# Fitting a nanobody to a bacterial GST N-terminal domain

A binder at this site has to cover exposed methionines, aromatic rings and aliphatic side chains while accommodating the backbone groups and charges among them. The site spans helical and loop residues of a GST N-terminal domain-containing protein from Gammaproteobacteria. All structures and substitution effects here come from computational prediction, not measurement.

Target sequence: MSENYTLYQYESCPFCYRVRLFLDEAGITLQLKDTMMDQGAFVELIRGGGSPTVPCLRIEDSSGDVRWLYESLDIIKFLKERKNQGNGFVD

Starting nanobody (VHH): QLQLVESGGGLVQAGGSLRLSCTASGSTFVQGWFRQGPGKEREFVAVINLKLDFTYYVDSVKGRFTISRDNAKNTLYLQMNSLKSEDTAVYYCAALTRENMSPLYWGKGTRVTVSS

Modelled complex:
């Protein structure tokens, strides 16, 4: 089983746009949640990650363990590394 | 640059109350409080999301702490009631602006000590 990714973000956030642009350029598809328009997504981010900042990547591994990764450049670095390893990226 | 100035910390008896204040130099979308207790990692306490008109609290303070905001003064409050020794910490105000949802802006903190 592969890792599951969810990006917590909102449309007009410049740092979120940086991540979304990378995803498009890299051909990566993952779930997006909008923390500005969706109260449930906002609560999930704070409860799980501990901070309301975006973008934030929720990473669920095959064991069901969850990691919350903040900062747009760190998110991009992480996803590049996973893509280079061939791990977790399916259409 | 957004600036945040906290006040209202001090020494208080267990069971007592304090109100913390945080004045922001500019507009914010999200403001909140974090704290760092002795020998502990910084933890989330409470947040107000001005866009969603929504507040959220860590479980350990629900029913005891109330976050609120005075928009005219651009000031965030944390009313802390029924204080316990485990609430002893440096309390930090944090905020997000519309244009800088990452990183958080932080105040310098205000110390709260709860004595038994």
């Amino acid at each position: 089983m592969s890792e599951n990714y969810t990006l917590y973000q909102y449309e007009s956030c410049p740092f979120c746009y940086r991540v979304r642009l990378f995803l498009d350029e890299a051909g990566i598809t993952l779930q997006l949640k909008d923390t500005m328009m969706d109260q449930g997504a906002f609560v999930e981010l704070i409860r799980g990650g501990g901070s309301p900042t975006v973008p934030c990547l929720r990473i669920e591994d095959s064991s069901g363990d969850v990691r919350w990764l903040y900062e747009s450049l760190d998110i991009i670095k992480f996803l590049k590394e996973r893509k280079n390893q061939g791990n977790g990226f399916v259409d | 640059q957004l600036q945040l100035v906290e006040s209202g910390g001090g020494l208080v008896q267990a069971g007592g109350s304090l109100r913390l204040s945080c004045t922001a130099s500019g507009s914010t979308f999200v403001q909140g409080w974090f704290r760092q207790g002795p020998g502990k990692e910084r933890e989330f306490v409470a947040v107000i999301n001005l866009k969603l008109d929504f507040t959220y609290y860590v479980d350990s303070v629900k029913g005891r702490f109330t976050i609120s905001r005075d928009n005219a003064k651009n000031t965030l409050y944390l009313q802390m009631n029924s204080l316990k020794s485990e609430d002893t910490a440096v309390y930090y105000c944090a905020a997000l602006t519309r244009e800088n949802m990452s990183p958080l802006y932080w105040g310098k903190g205000t110390r709260v000590t709860v004595s038994s």

Numbering runs sequentially along each chain rather than following an antibody scheme. Residues belong to the binder unless marked as the target's. Each trial modifies the parent sequence, meaning the best design so far, and is judged against it.

## Trial 1: N49->E + K51->R + L52->H

N49 rests on target F42, K51 on target M36, and L52 on target M36, M37, Q39 and F42. With all three replaced, predicted affinity is lower, and the starting design stays. The variant cannot be placed reliably. Added polarity may suit this greasy patch poorly, but no single substitution can be blamed.

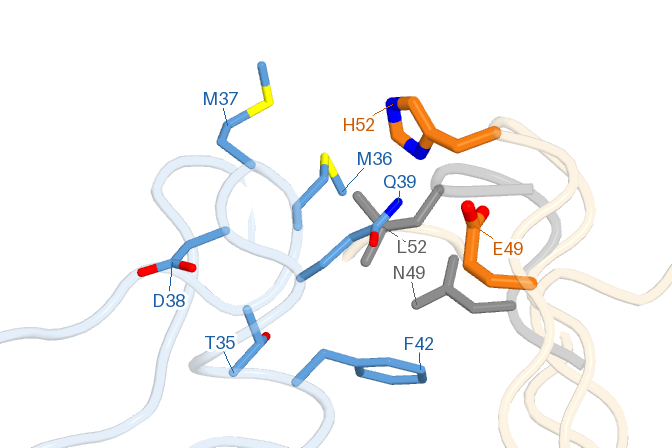
L52->H and N49->E near target M36, M37, Q39 and F42, with old side chains gray, new ones orange and target residues blue. Each close-up shows one of several predicted models, with close polar atoms joined by dashes; the discussion ignores those that don't recur across predictions.

## Trial 2: N49->I + L52->F + S102->F

Hydrophobic side chains replace N49 and L52, both touching target F42, and S102, which touches target F15. Predicted affinity falls, and the set is discarded. The binding geometry is too uncertain to interpret, though extra hydrophobic bulk is apparently not enough.

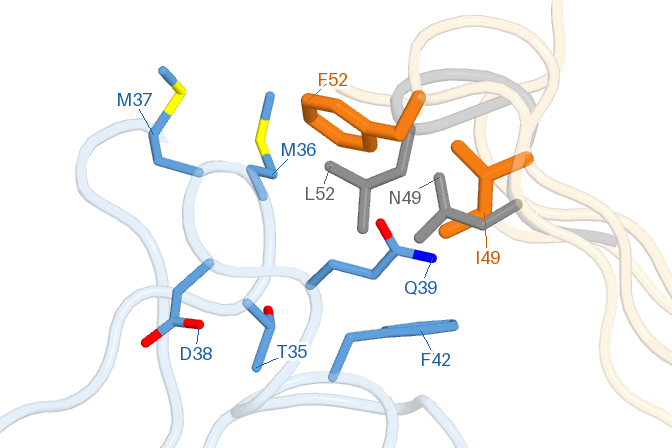
L52->F and N49->I beside target T35 through Q39 and F42.

## Trial 3: L96->R

L96 lies against target P52 and T53. Arginine gives lower predicted affinity, so leucine remains. No dependable pose emerges, but a long, charged side chain is plausibly a poor cover for a nonpolar proline ring.

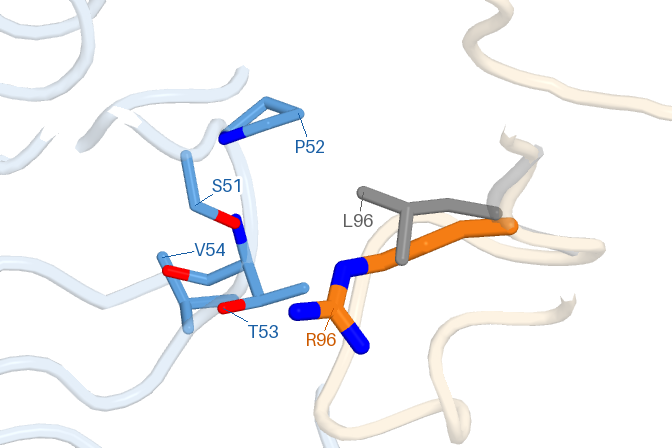
L96->R near target P52 and T53, with the variant overlaid on the parent's pose.

## Trial 4: F29->M + Y56->R + L96->I

F29 touches target M36, and L96 meets target P52 and T53. Y56 spans target V43, I46 and R47, hydrogen bonding to the last. The combination lowers predicted affinity and is dropped. Its placement is uncertain, so repulsion between the new arginine and target R47 is only one possible cause.

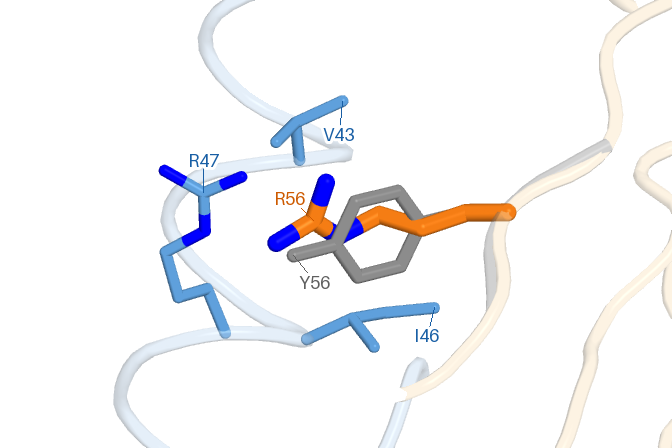
Y56->R beside target V43, I46 and R47, superimposed on the parent's pose.

## Trial 5: P103->R

P103 only grazes target T53. With arginine here, predicted affinity is much higher, and P103->R enters the parent sequence. The arginine makes the same marginal contact, which does not explain the gain. Because proline restricts the backbone, its removal may let neighboring loop residues settle better.

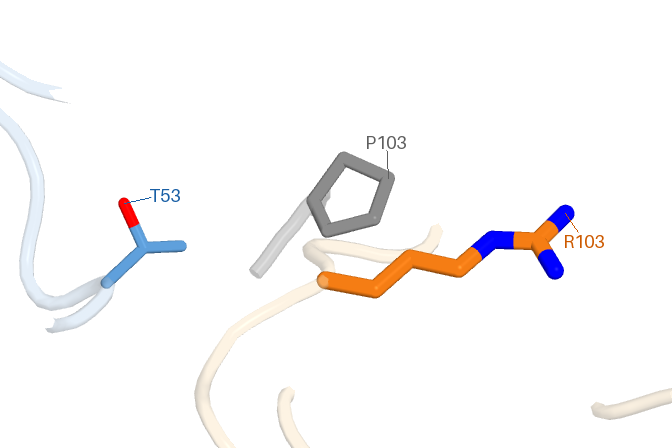
P103->R next to target T53.

## Trial 6: S102->M

In the current parent sequence, S102 touches target F15 and hydrogen bonds to the backbone of target V54. Predicted affinity is lower with methionine, so serine stays. Methionine reaches target C13, P14 and F15 but lacks the hydrogen bond, suggesting that a well-placed hydroxyl is worth more here than broader packing.

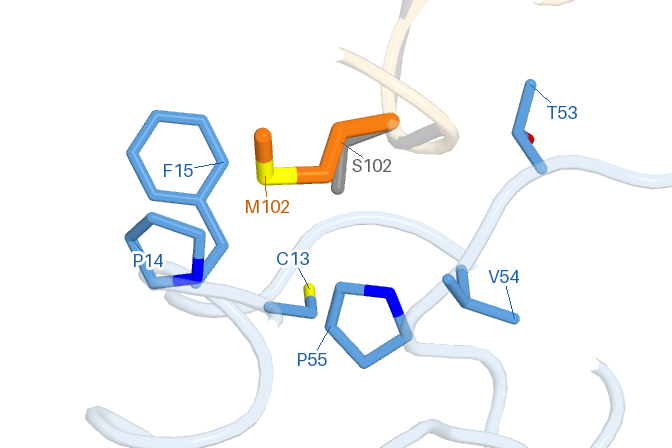
S102->M among target C13, P14, F15 and V54.

## Trial 7: L52->H + S102->F + L104->V

L52 contacts target M36, M37 and Q39, S102 engages target F15 and V54, and L104 covers target P52. Predicted affinity drops sharply, leaving the parent sequence unchanged. There is no trustworthy pose to inspect. Losing the serine hydroxyl may contribute, but the effects are entangled.

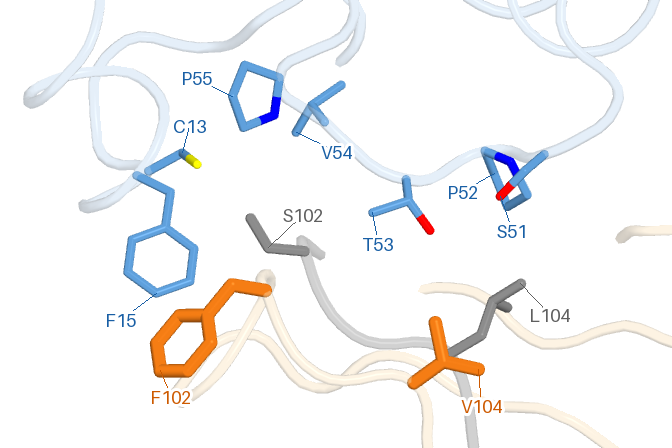
S102->F and L104->V near target F15, P52 and V54.

## Trial 8: L52->H

Histidine alone now replaces the leucine lying against target M36, M37 and Q39. The result is a much lower predicted affinity, and leucine is retained. H52 holds no consistent target contact, probably because a flat, polar ring cannot reproduce leucine's packing. This substitution could account for much of the previous trial's loss.

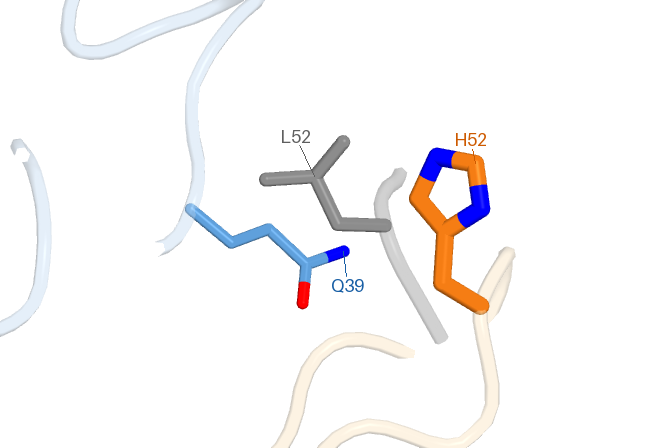
L52->H near target Q39, with the parent overlaid on the variant's pose.

## Trial 9: F29->A + N49->H + K51->R

F29 and K51 both touch target M36, while N49 now only brushes target F42. Predicted affinity is higher, and all three substitutions are carried forward.

H49 packs against target F42 and hydrogen bonds to the backbone of target T35. R51 reaches target M36 and M37, A29 has no stable contact, and the unchanged M101 gains target M36. Histidine's combination of ring and hydrogen bond is an appealing explanation, but the credit belongs to the set.

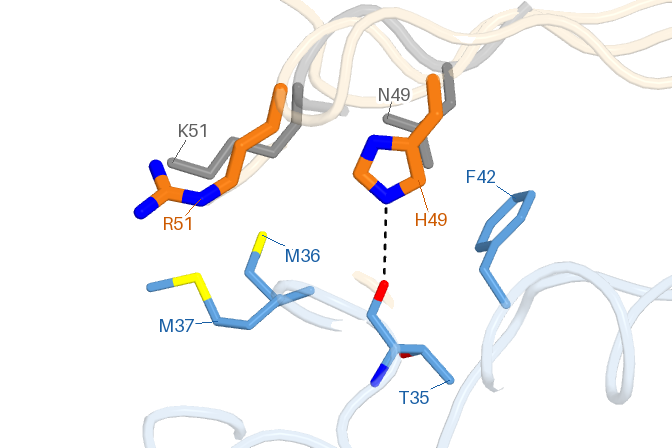
N49->H and K51->R with target T35, M36, M37 and F42.

## Trial 10: L52->F

L52 now fits along target M36, M37, D38 and Q39. Phenylalanine lowers predicted affinity and is not adopted. The ring misses target D38, H49 loses its hydrogen bond, and M101 leaves target M36, although R51 gains a bond to that methionine's backbone. The larger side chain seems to unsettle its neighbors.

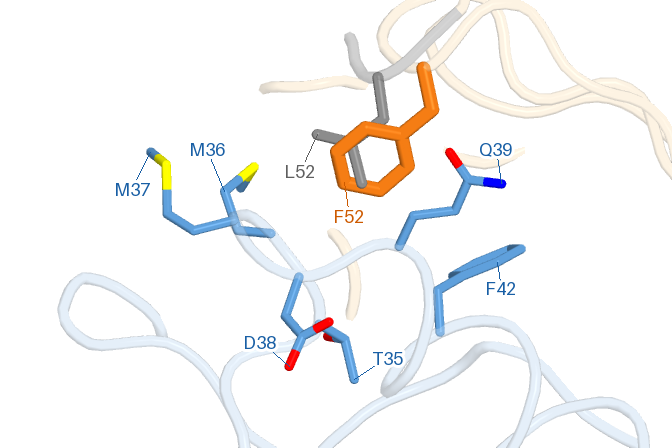
L52->F alongside target T35 through Q39 and F42.

## Trial 11: M101->R

M101 sits against target Y10 and M36 and forms a backbone-to-backbone hydrogen bond with target V54. Predicted affinity is far lower with arginine, so methionine stays. All these contacts persist and therefore offer no explanation. One possibility is the cost of stripping water from a charge placed between largely nonpolar side chains.

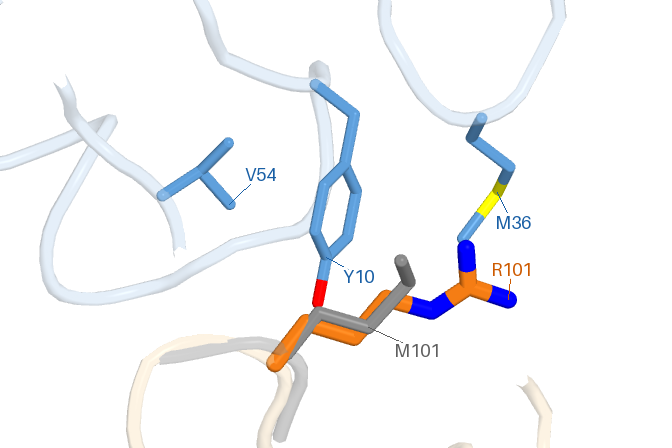
M101->R with target Y10, M36 and V54.

## Trial 12: H49->Y

H49 touches target F42 and bonds to the backbone of target T35. Tyrosine brings a steep fall in predicted affinity and is rejected. It contacts target M36 and F42 but forfeits the hydrogen bond. Meanwhile V30, R51 and L52 lose target F42, M36 and M37, respectively. The longer side chain probably crowds a space that accommodates histidine.

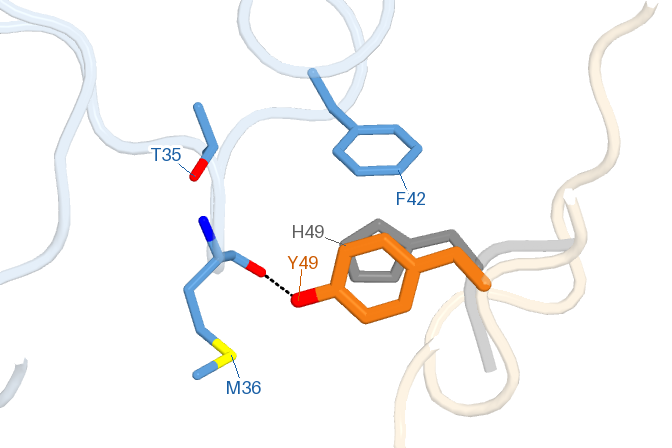
H49->Y beside target T35, M36 and F42.

## Trial 13: L52->D + L96->K + S102->R

Charges replace L52 along target M36 through Q39, L96 on target P52, and S102 at target F15 and V54. Predicted affinity is much lower, and the parent sequence stands. No reliable arrangement emerges, though the loss is consistent with these packed positions favoring neutral side chains.

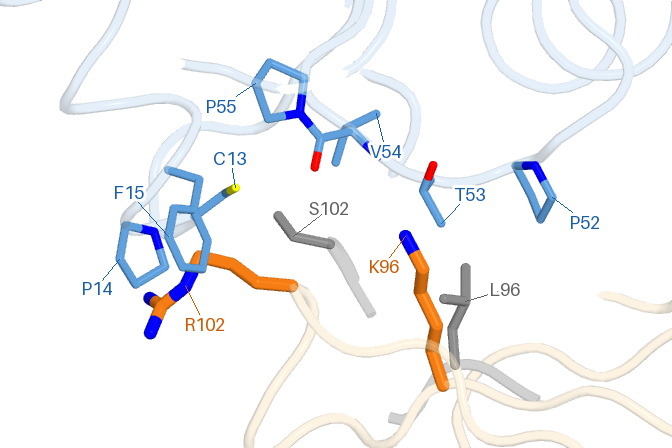
S102->R and L96->K near target F15, P52 and V54, overlaid on the parent's pose.

## Trial 14: Q31->I + R51->I + T55->S

R51 lies on target M36 and M37, whereas Q31 and T55 have no lasting target contact. Together the substitutions raise predicted affinity, and all join the parent sequence.

I51 touches only target M36, and I31 and S55 still lack stable contacts. H49 gains target M36 as M101 loses it, and D59 forms a salt bridge with target R47. Isoleucine may suit the methionine surface, or a subtle repositioning may help, but no substitution is isolated.

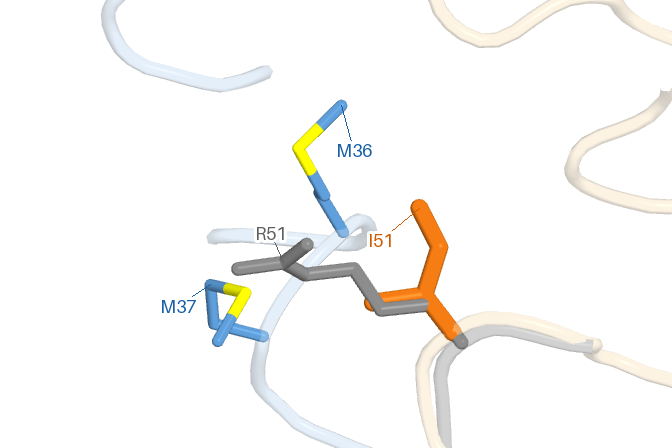
R51->I next to target M36 and M37.

## Trial 15: I31->T + R98->G + R103->I

I31 has no regular target partner, R98 skims target Y10 and M36, and R103 skims target T53. This variant has lower predicted affinity and is set aside. G98 retains only a faint contact with target Y10, the other two positions change little, and the D59 salt bridge disappears. Peripheral residues may thus matter through loop shape or overall charge.

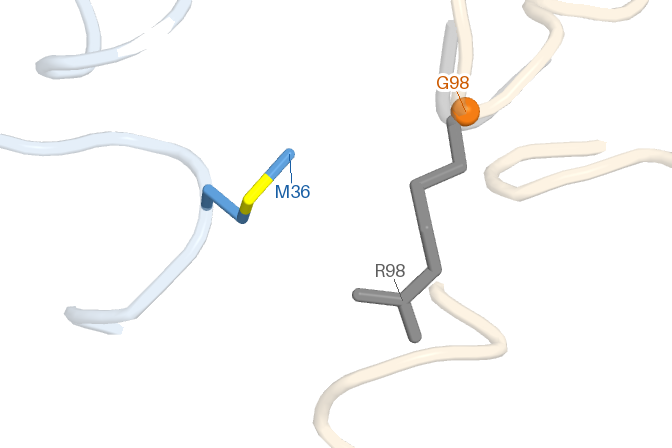
R98->G near target M36.

## Trial 16: L52->W + F54->S + R98->V

L52 follows target M36 through Q39, F54 covers target Q39, F42 and V43, and R98 lightly touches target Y10 and M36. A large decline in predicted affinity rules out the set.

W52 trades target M37 for F42, S54 offers just a hydrogen bond to target Q39, and V98 grazes target Y10. H49 loses its hydrogen bond and target M36, while Y56 shifts from target I46 to F42. K62 also approaches the like-charged target R47. Crowding at position 52 and lost aromatic coverage at 54 may both contribute.

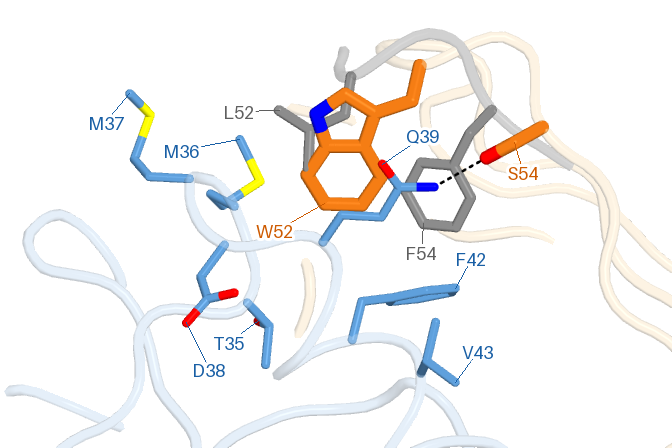
L52->W and F54->S among target M36, Q39, F42 and V43.

## Trial 17: L52->N + E99->I + N100->F

While L52 lines target M36 through Q39, E99 just reaches target Y10, and N100 brushes target Y10 and F15. Predicted affinity ends up far lower, so nothing is kept. F100 settles on target F15 and I99 skims target Y10 and P14, but N52 scarcely meets target M36 and Q39. The new aromatic contact probably cannot offset the lost leucine packing.

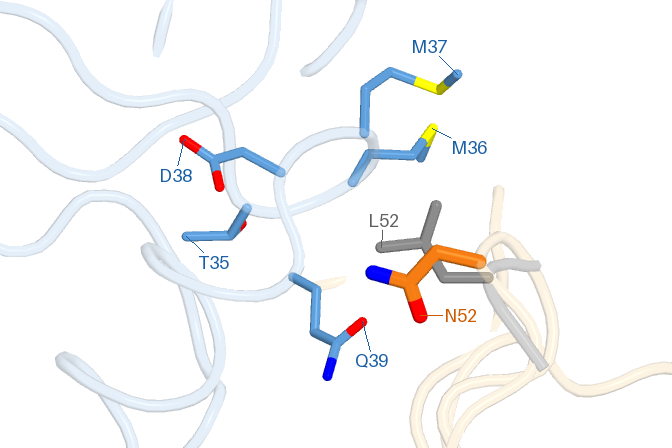
L52->N along target T35 through Q39.

## Trial 18: V47->N + Y56->F + S102->G

V47 touches target F42. Y56 covers target V43, I46 and R47, and S102 meets target F15, with hydrogen bonds to target R47 and V54, respectively. Predicted affinity is much lower, and the parent sequence is retained.

N47 and F56 keep their packing partners, but both hydrogen bonds vanish and G102 makes only glancing contacts. L52 loses target M36, while N100 gains target F15 and L104 gains target T53. The missing hydroxyls are plausible causes, as is a polar amide against target F42.

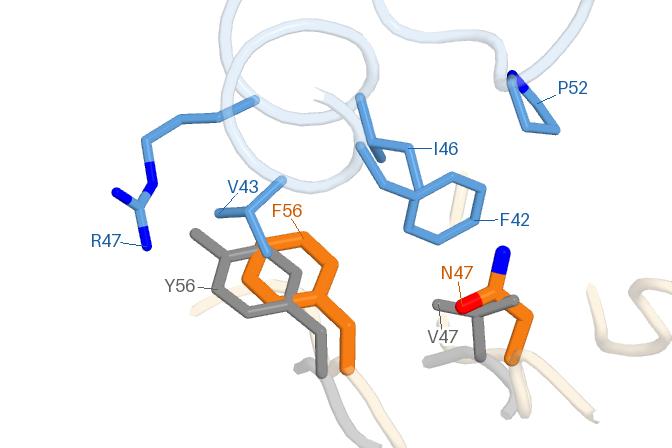
Y56->F and V47->N with target F42, V43, I46 and R47.

## The final design

The best design comes from trial 14 and carries F29->A + Q31->I + N49->H + K51->I + T55->S + P103->R. Its predicted affinity is much higher than the starting design's, and its interface is modelled with confidence.

Final sequence: QLQLVESGGGLVQAGGSLRLSCTASGSTAVIGWFRQGPGKEREFVAVIHLILDFSYYVDSVKGRFTISRDNAKNTLYLQMNSLKSEDTAVYYCAALTRENMSRLYWGKGTRVTVSS

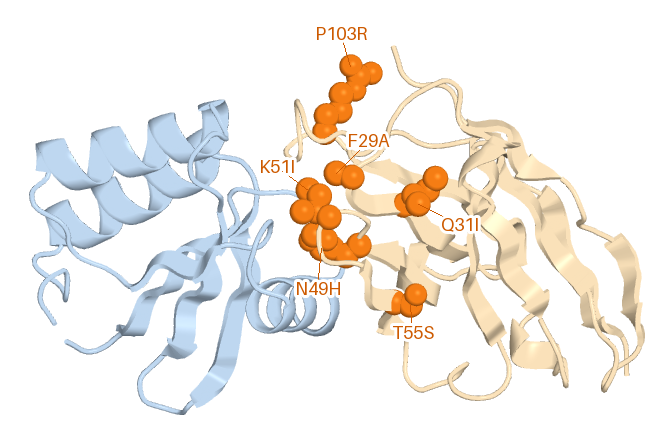
The final complex, with the target pale blue, the binder pale orange and side chains that differ from the start as orange spheres.

## What this target wants from a binder

Around target T35 through F42, the predictions favor closely sized side chains. Leucine at binder position 52 outperforms histidine and phenylalanine. Histidine at 49 combines packing with a hydrogen bond that tyrosine loses, and isoleucine at 51 covers target M36.

Along the target helix, V30, F44, V47, F54 and Y56 supply hydrophobic coverage, while Y56 and D59 make polar contacts with target R47. These roles rest on modelled contacts, since none of these positions is varied alone.

Near target Y10, F15 and P52 through V54, the predictions favor leucine at 96, methionine at 101 and a small hydrogen-bonding serine at 102, with L104 adding cover. Arginine is strongly preferred to proline at 103, despite minimal contact.

The predictions argue against charges at 96 and 101, extra bulk at 49 and 52, polarity at 52, and trading the hydrogen bond at 102 for more nonpolar surface.